# Side-chain changes in a nanobody designed against an antibiotic biosynthesis monooxygenase

Our target is an antibiotic biosynthesis monooxygenase from Planctomycetaceae.

Target sequence: MIYVNVLLTVREAADVPEIRQLLQKQGELSRAEPGCLRFEVYQSKNDSKVFILNEHWESQTALDAHRLAEAYTTIYVPRVLPRVDRVPHPSGLVQ

Starting nanobody, numbered sequentially like the target: DVQLQASGGGSVQAGGSLRLSCVASQNISDMLVMGWYRQVPGSQRERVALIAGEKTKYAGSVEGRFTISRDNAKNSIYLQMNNLKPEDSAVYYCRATADRTYWGQGTQVTVSS

Predicted starting complex, target first:
């Protein structure tokens, strides 16, 4: 089980509406990928520029495949990443 | 910043082989995606091969002939190009995605019939 929490901060406030729509589509596509157990996108209520990606992958192989899949290669990398600051937090589950 | 240095291009006859190398200035295990793209004059750069972790993906036109690989100890990725065809002639670019996308210098591959 692979857990990843990613903080994305949009650099320009004017980009927030488009980034929100792109991340929504990315979540939709990612949830349909083999080995994706969870892909949720949250927008902070304290700062509308801040988004959190909460991701569960069944294996490292599934996460590696995700990085080559449609959501990642056609939306995330070319259209989201150039406009955000990304801070990834690979995580362990605390129960 | 990530700096990428591509090398290994050259001239070869059809059916021949070349191996491209790309050395990164940072630990490539920290990269999200790395790969090779190519461009002929007047066209957009096209994806040739991608690698993320142990997964690879190829353009249909090169699948079975090209192999992308990486060596974390050398901070390098490679493109082994076999059975080269004249349509493979292009400038080849190494690409890495981390906090953003970085491009290396191009290396020219010329395949004569």

Every structure and outcome here is a computer prediction, with nothing measured at the bench.

## 1. Lysine 57 to isoleucine

We begin in the binder's CDR2, changing lysine 57, which only grazes the target's Leu68, to isoleucine. The substitution is predicted to be neutral for affinity. Isoleucine rests more fully against Leu68, but that apparently adds little, so the starting design remains the current lead.

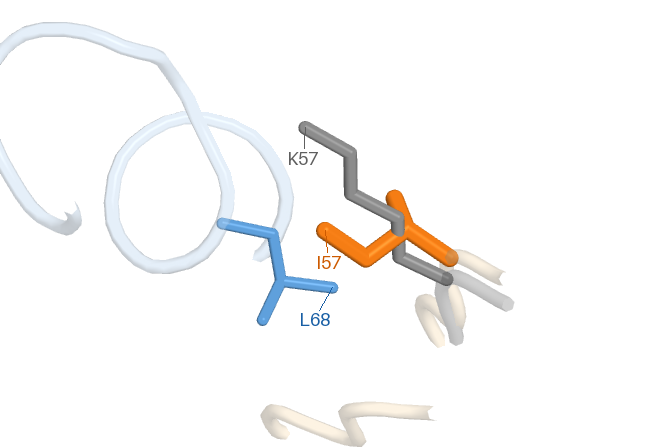
Lysine 57 to isoleucine beside Leu68, with the old side chain gray, the new one orange and the target's residues blue. Each close-up shows one of several predicted models, with close polar atoms joined by dashes; the text follows the consensus of the predictions, so the two can differ.

## 2. Valine 33 to serine

In CDR1, valine 33 lies against Arg67 and Tyr72 of the target, and we change it to serine. Predicted affinity falls sharply. Serine loses Tyr72 and hardly reaches Arg67, suggesting that this spot needs more nonpolar surface than a small hydroxyl side chain offers.

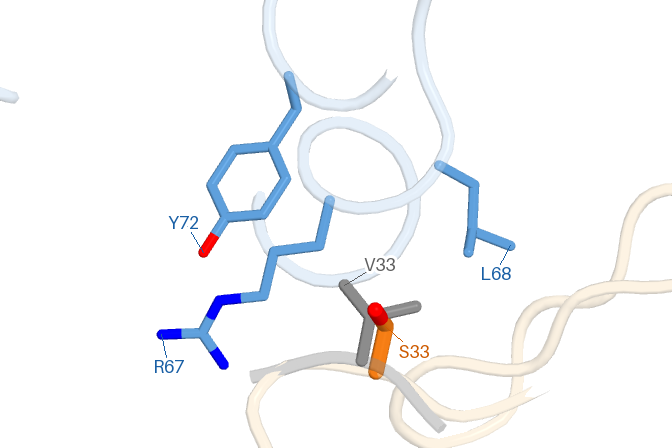
Valine 33 to serine, with the target's Arg67, Leu68 and Tyr72.

## 3. Lysine 57 to proline

Back at the binder's light contact with Leu68, we change lysine 57 to proline. The way I read the prediction, this is a large loss for binding. The variant cannot be placed reliably on the target, so its contacts are unknown. Since isoleucine was tolerated, I suspect the backbone, which proline constrains and deprives of an amide hydrogen.

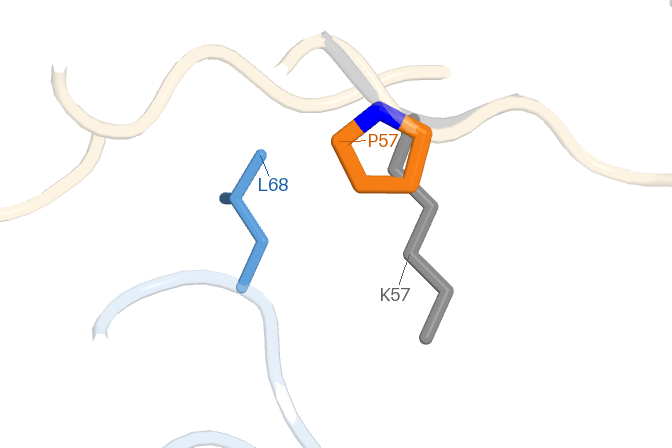
Lysine 57 to proline near the target's Leu68, with the variant laid onto the earlier design's pose.

## 4. Alanine 98 to tyrosine

In CDR3, we change alanine 98, which just brushes the target's Leu81, to tyrosine. Carrying it, the binder is expected to bind less well than the current lead. The ring makes only a glancing contact with the target's Arg86, and the contacts do not explain the decline.

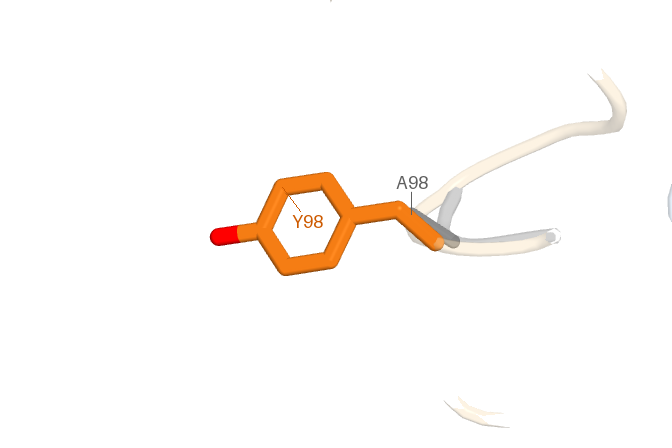
Alanine 98 to tyrosine, with no target residue close enough to be drawn.

## 5. Lysine 55 to alanine

Now we change lysine 55 to alanine, where CDR2 meets the target's helical residues Asp64 and Ala65. It seems this is favorable to predicted binding, and the variant becomes the current lead. Alanine keeps Asp64 and trades Ala65 for Leu68. A methyl group may settle against this helix more easily than a long, flexible, charged chain.

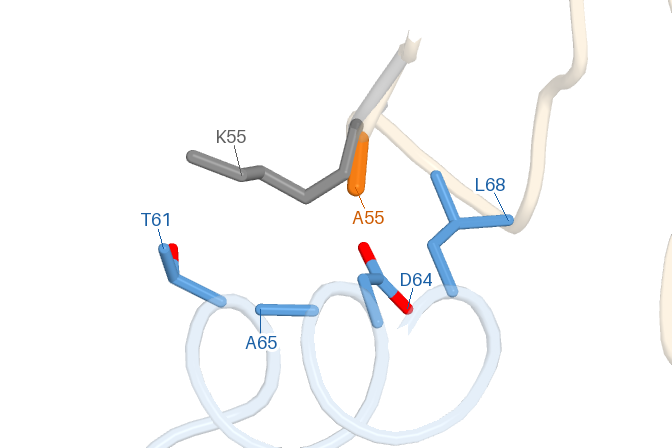
Lysine 55 to alanine, with the target's Thr61, Asp64, Ala65 and Leu68.

## 6. Threonine 97 to valine

In CDR3, threonine 97 rests on Val77, in a target loop, and we change it to valine. The substitution enhances predicted affinity, so the current lead now carries Ala55 and Val97. The partner is still Val77. Valine has nearly threonine's shape, with a methyl replacing the hydroxyl, which probably suits that nonpolar neighbor better.

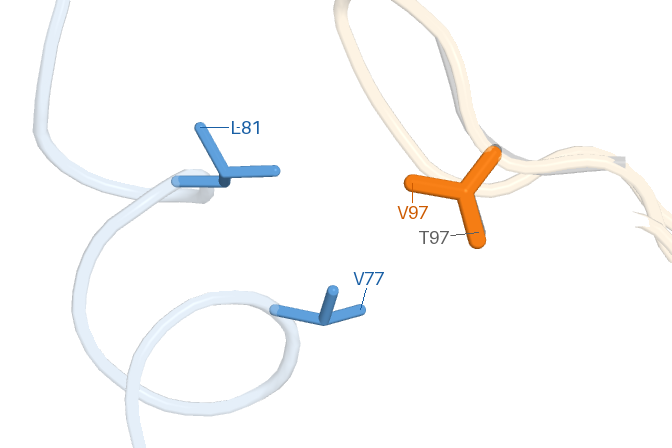
Threonine 97 to valine, with the target's Val77 and Leu81.

## 7. Leucine 32 to isoleucine

Leucine 32 in CDR1 touches the target's helical Tyr72 and, on a strand, Arg86. We change it to isoleucine, and computed affinity drops steeply. Isoleucine keeps both partners and adds Arg67, so lost contacts are not the explanation. Perhaps branching next to the backbone spoils the fit.

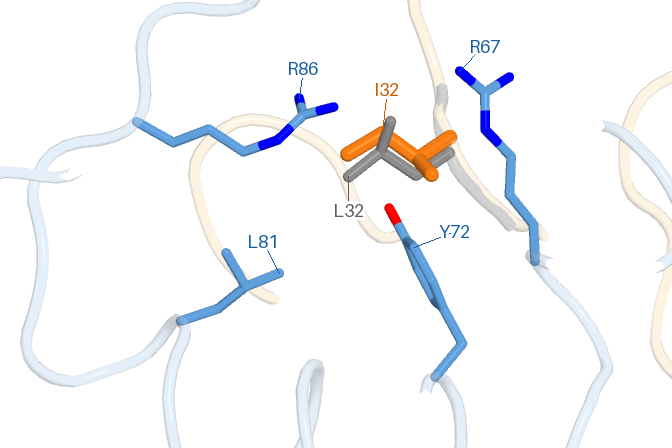
Leucine 32 to isoleucine, with the target's Arg67, Tyr72, Leu81 and Arg86.

## 8. Leucine 32 to valine

At the same binder position, against Tyr72 and Arg86, we try leucine 32 to valine. As I see it, this is a major predicted loss for binding. Valine touches Arg67 and Tyr72 but no longer Arg86. It branches early, like isoleucine, which again suggests that leucine's particular shape matters.

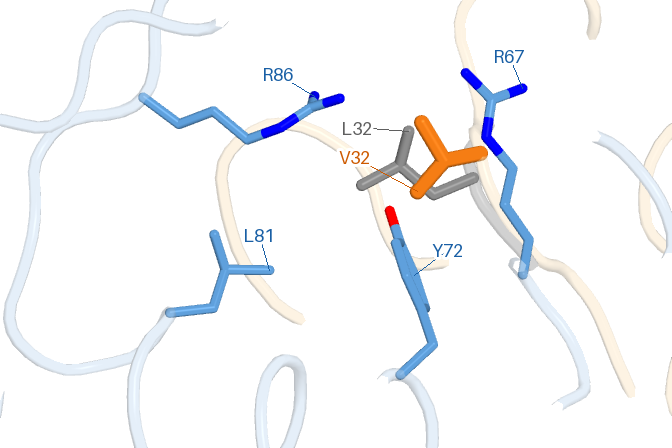
Leucine 32 to valine, with the target's Arg67, Tyr72, Leu81 and Arg86.

## 9. Alanine 55 to lysine

The binder's alanine 55 touches the target's Asp64 and Leu68, and we change it back to lysine, now with Val97 present. The resulting binder is predicted to be weaker than the current lead. Lysine regains Ala65 and gives up Leu68, mirroring round 5, so alanine's advantage holds in both backgrounds.

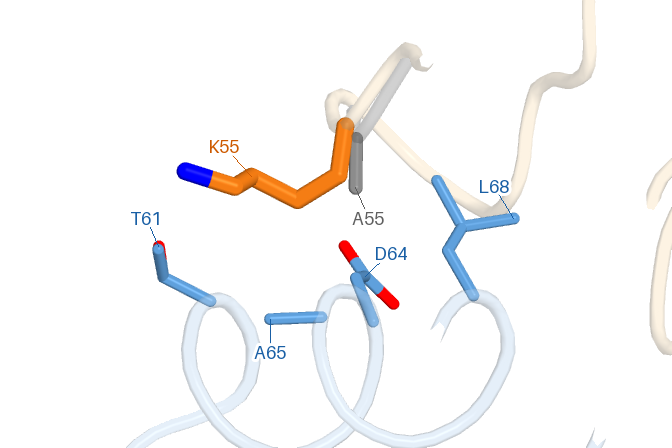
Alanine 55 to lysine, with the target's Thr61, Asp64, Ala65 and Leu68.

## 10. Alanine 55 to arginine

Still beside the target's Asp64 and Leu68, we change alanine 55 to arginine. This appears unfavorable to modelled binding. Like lysine, arginine lies against Asp64 and Ala65 and loses Leu68. Neither forms a salt bridge with the aspartate, so the nearby negative charge seems not to repay a long cationic chain.

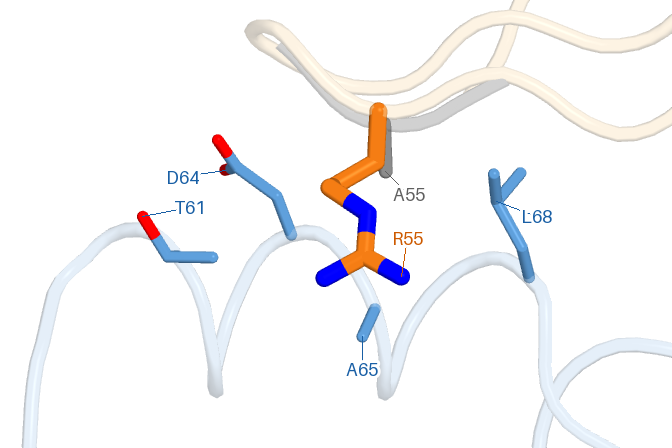
Alanine 55 to arginine, with the target's Thr61, Asp64, Ala65 and Leu68.

## 11. Lysine 57 to leucine

In the current lead, the binder's lysine 57 now leans on the target's Leu68 and hydrogen-bonds to its backbone. We change it to leucine, and predicted affinity is about the same. Leucine loses the bond and only skims Leu68, so that bond looks dispensable. We keep lysine.

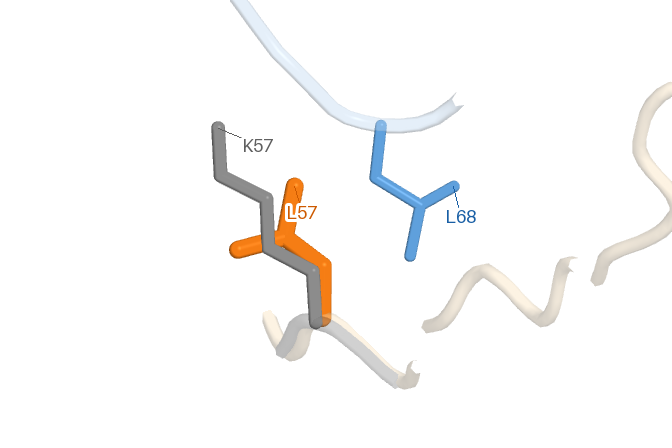
Lysine 57 to leucine, beside the target's Leu68.

## 12. Isoleucine 51 to threonine

Next we change isoleucine 51, a CDR2 residue in faint contact with the target's Leu68, to threonine. Computed affinity is essentially unchanged. Threonine's contact is just as faint, so this side chain probably contributes little to the interface. Isoleucine stays.

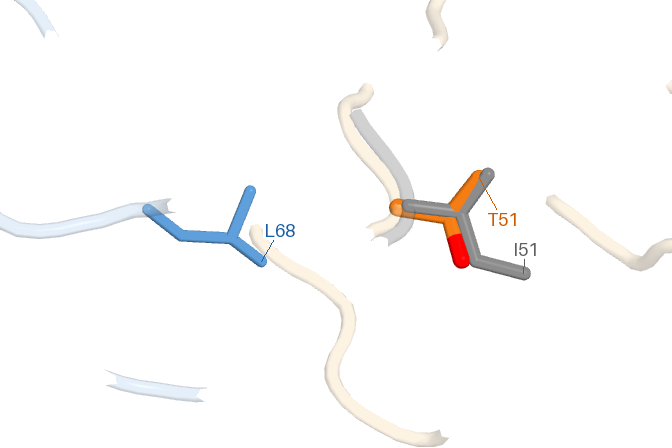
Isoleucine 51 to threonine, near the target's Leu68.

## 13. Valine 97 to glutamate

Returning to the CDR3 contact with the target's Val77, we change valine 97 to glutamate. I read this as a heavy predicted loss for binding. Glutamate still meets Val77, and the binder's Ala52 gains contact with the target's Arg67. But a charge against a nonpolar side chain is probably costly, which fits the order here: valine, then threonine, then glutamate.

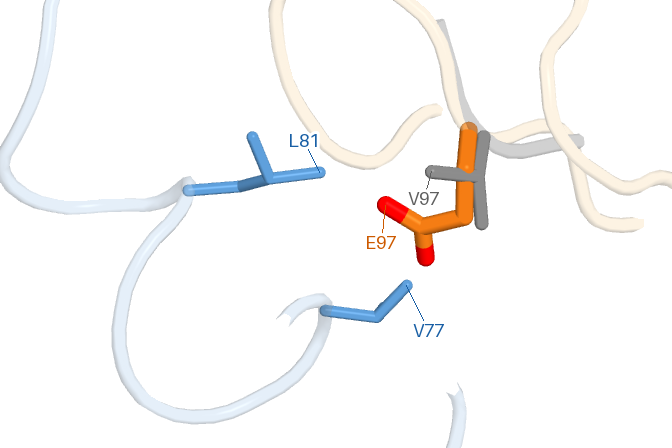
Valine 97 to glutamate, with the target's Val77 and Leu81.

## 14. Alanine 52 to lysine

In CDR2, alanine 52 sits against the target's Leu68, and we change it to lysine. With it, the binder is expected to be severely impaired relative to the current lead. Lysine instead touches Asp64 and Arg67, bringing its positive charge near the arginine's, and the binder's Glu54 loses its backbone hydrogen bond to Asp64. Repulsion and crowding may both contribute.

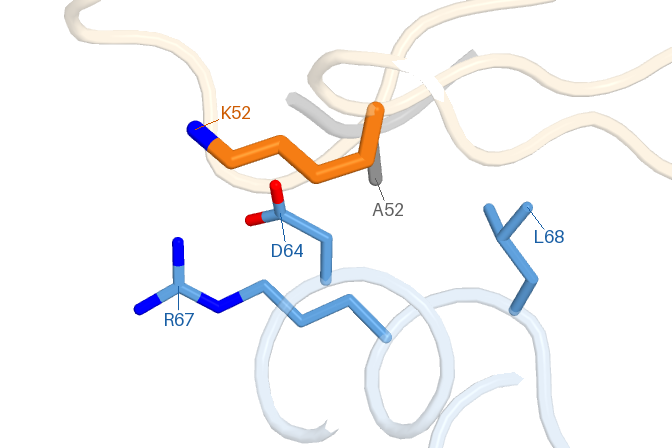
Alanine 52 to lysine, with the target's Asp64, Arg67 and Leu68.

## 15. Glycine 53 to glutamate

Next door in CDR2, glycine 53 lightly touches the target's Asp64, and we change it to glutamate. This seems strongly unfavorable to predicted binding. The binder's residues 53 and 55 gain backbone hydrogen bonds to Asp64, and its Ala52 gains contact there too. However, two negative charges now sit close together, and the loop may also miss glycine's flexibility.

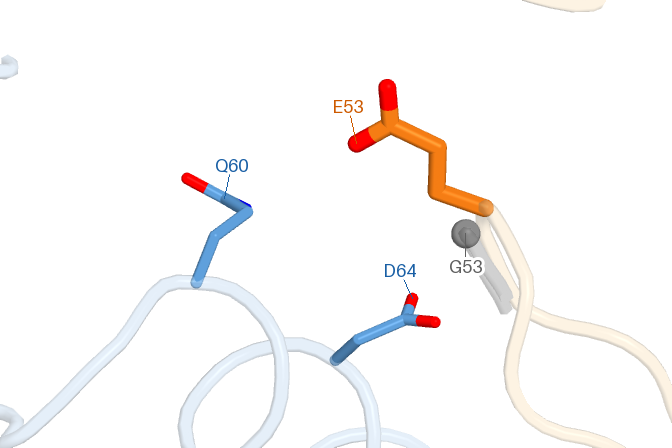
Glycine 53 to glutamate, with the target's Gln60 and Asp64.

## 16. Glycine 53 to threonine

At that same light contact with the target's Asp64, we try glycine 53 to threonine. The substitution greatly reduces predicted affinity. Threonine hydrogen-bonds to Asp64 through both backbone and side chain, and the binder's Ala55 adds a backbone bond. Since threonine is uncharged, repulsion cannot explain both results here. More likely, the loop needs glycine's small size or backbone freedom.

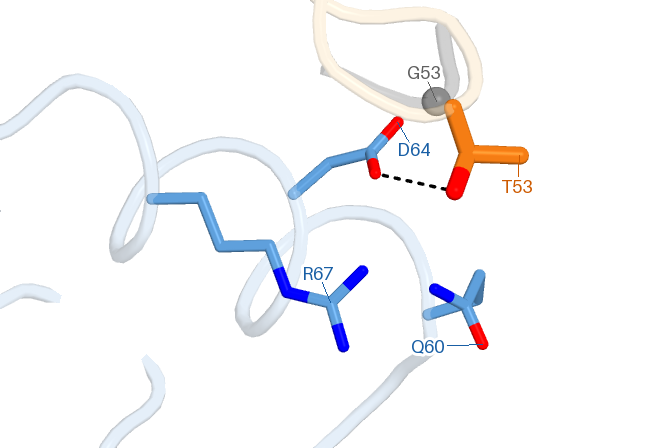
Glycine 53 to threonine, with the target's Gln60, Asp64 and Arg67.

## 17. Leucine 32 to glutamate

In CDR1, we change leucine 32, lying against the target's Tyr72 and Arg86, to glutamate. Modelled affinity is much reduced. Yet glutamate touches Arg67, forms salt bridges with Arg67 and Arg86, and hydrogen-bonds to Tyr72. Taken with isoleucine and valine, this suggests that leucine's particular nonpolar fit is worth more than those polar bonds.

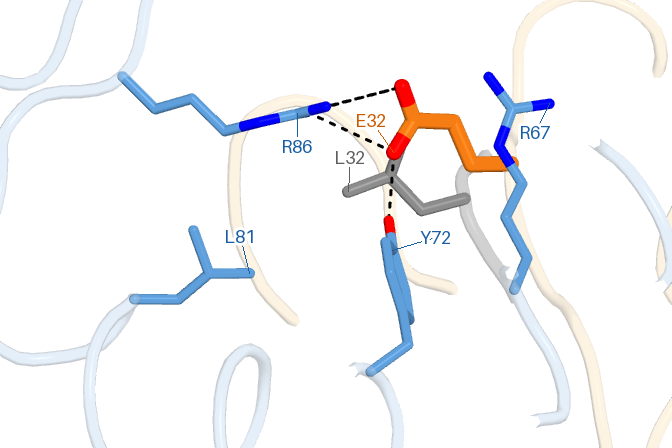
Leucine 32 to glutamate, with the target's Arg67, Tyr72, Leu81 and Arg86.

## What this target wants from a binder

The best design comes from round 6 and carries two changes, lysine 55 to alanine and threonine 97 to valine. It is predicted to bind far better than the starting nanobody, with a confidently modelled interface.

Final sequence: DVQLQASGGGSVQAGGSLRLSCVASQNISDMLVMGWYRQVPGSQRERVALIAGEATKYAGSVEGRFTISRDNAKNSIYLQMNNLKPEDSAVYYCRAVADRTYWGQGTQVTVSS

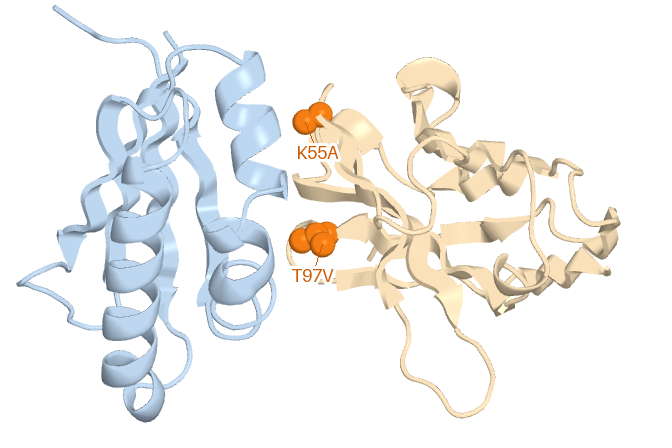
The whole final complex, with the target pale blue, the binder pale orange and the side chains that differ from the start as orange spheres.

The predictions favor nonpolar side chains of closely matched shape. In CDR1, that means Leu32 against the target's Tyr72 and Arg86, and Val33 against its Arg67 and Tyr72. In CDR3, it means Val97 against the target's Val77, with alanine preferred over tyrosine at 98.

In CDR2, they favor small residues along the helix bearing the target's Asp64 and Leu68: Ala52, Gly53 and Ala55. The binder's Leu50 also rests on Leu68, and its Glu54 makes a backbone hydrogen bond to Asp64, though neither was varied. Position 51 tolerates threonine, and 57 accepts lysine, isoleucine or leucine.

The predictions argue against early branching at 32, serine at 33, proline at 57, long positive chains at 52 or 55, and glutamate at 32, 53 or 97. On this surface, extra hydrogen bonds and salt bridges do not appear to make up for a poorer fit.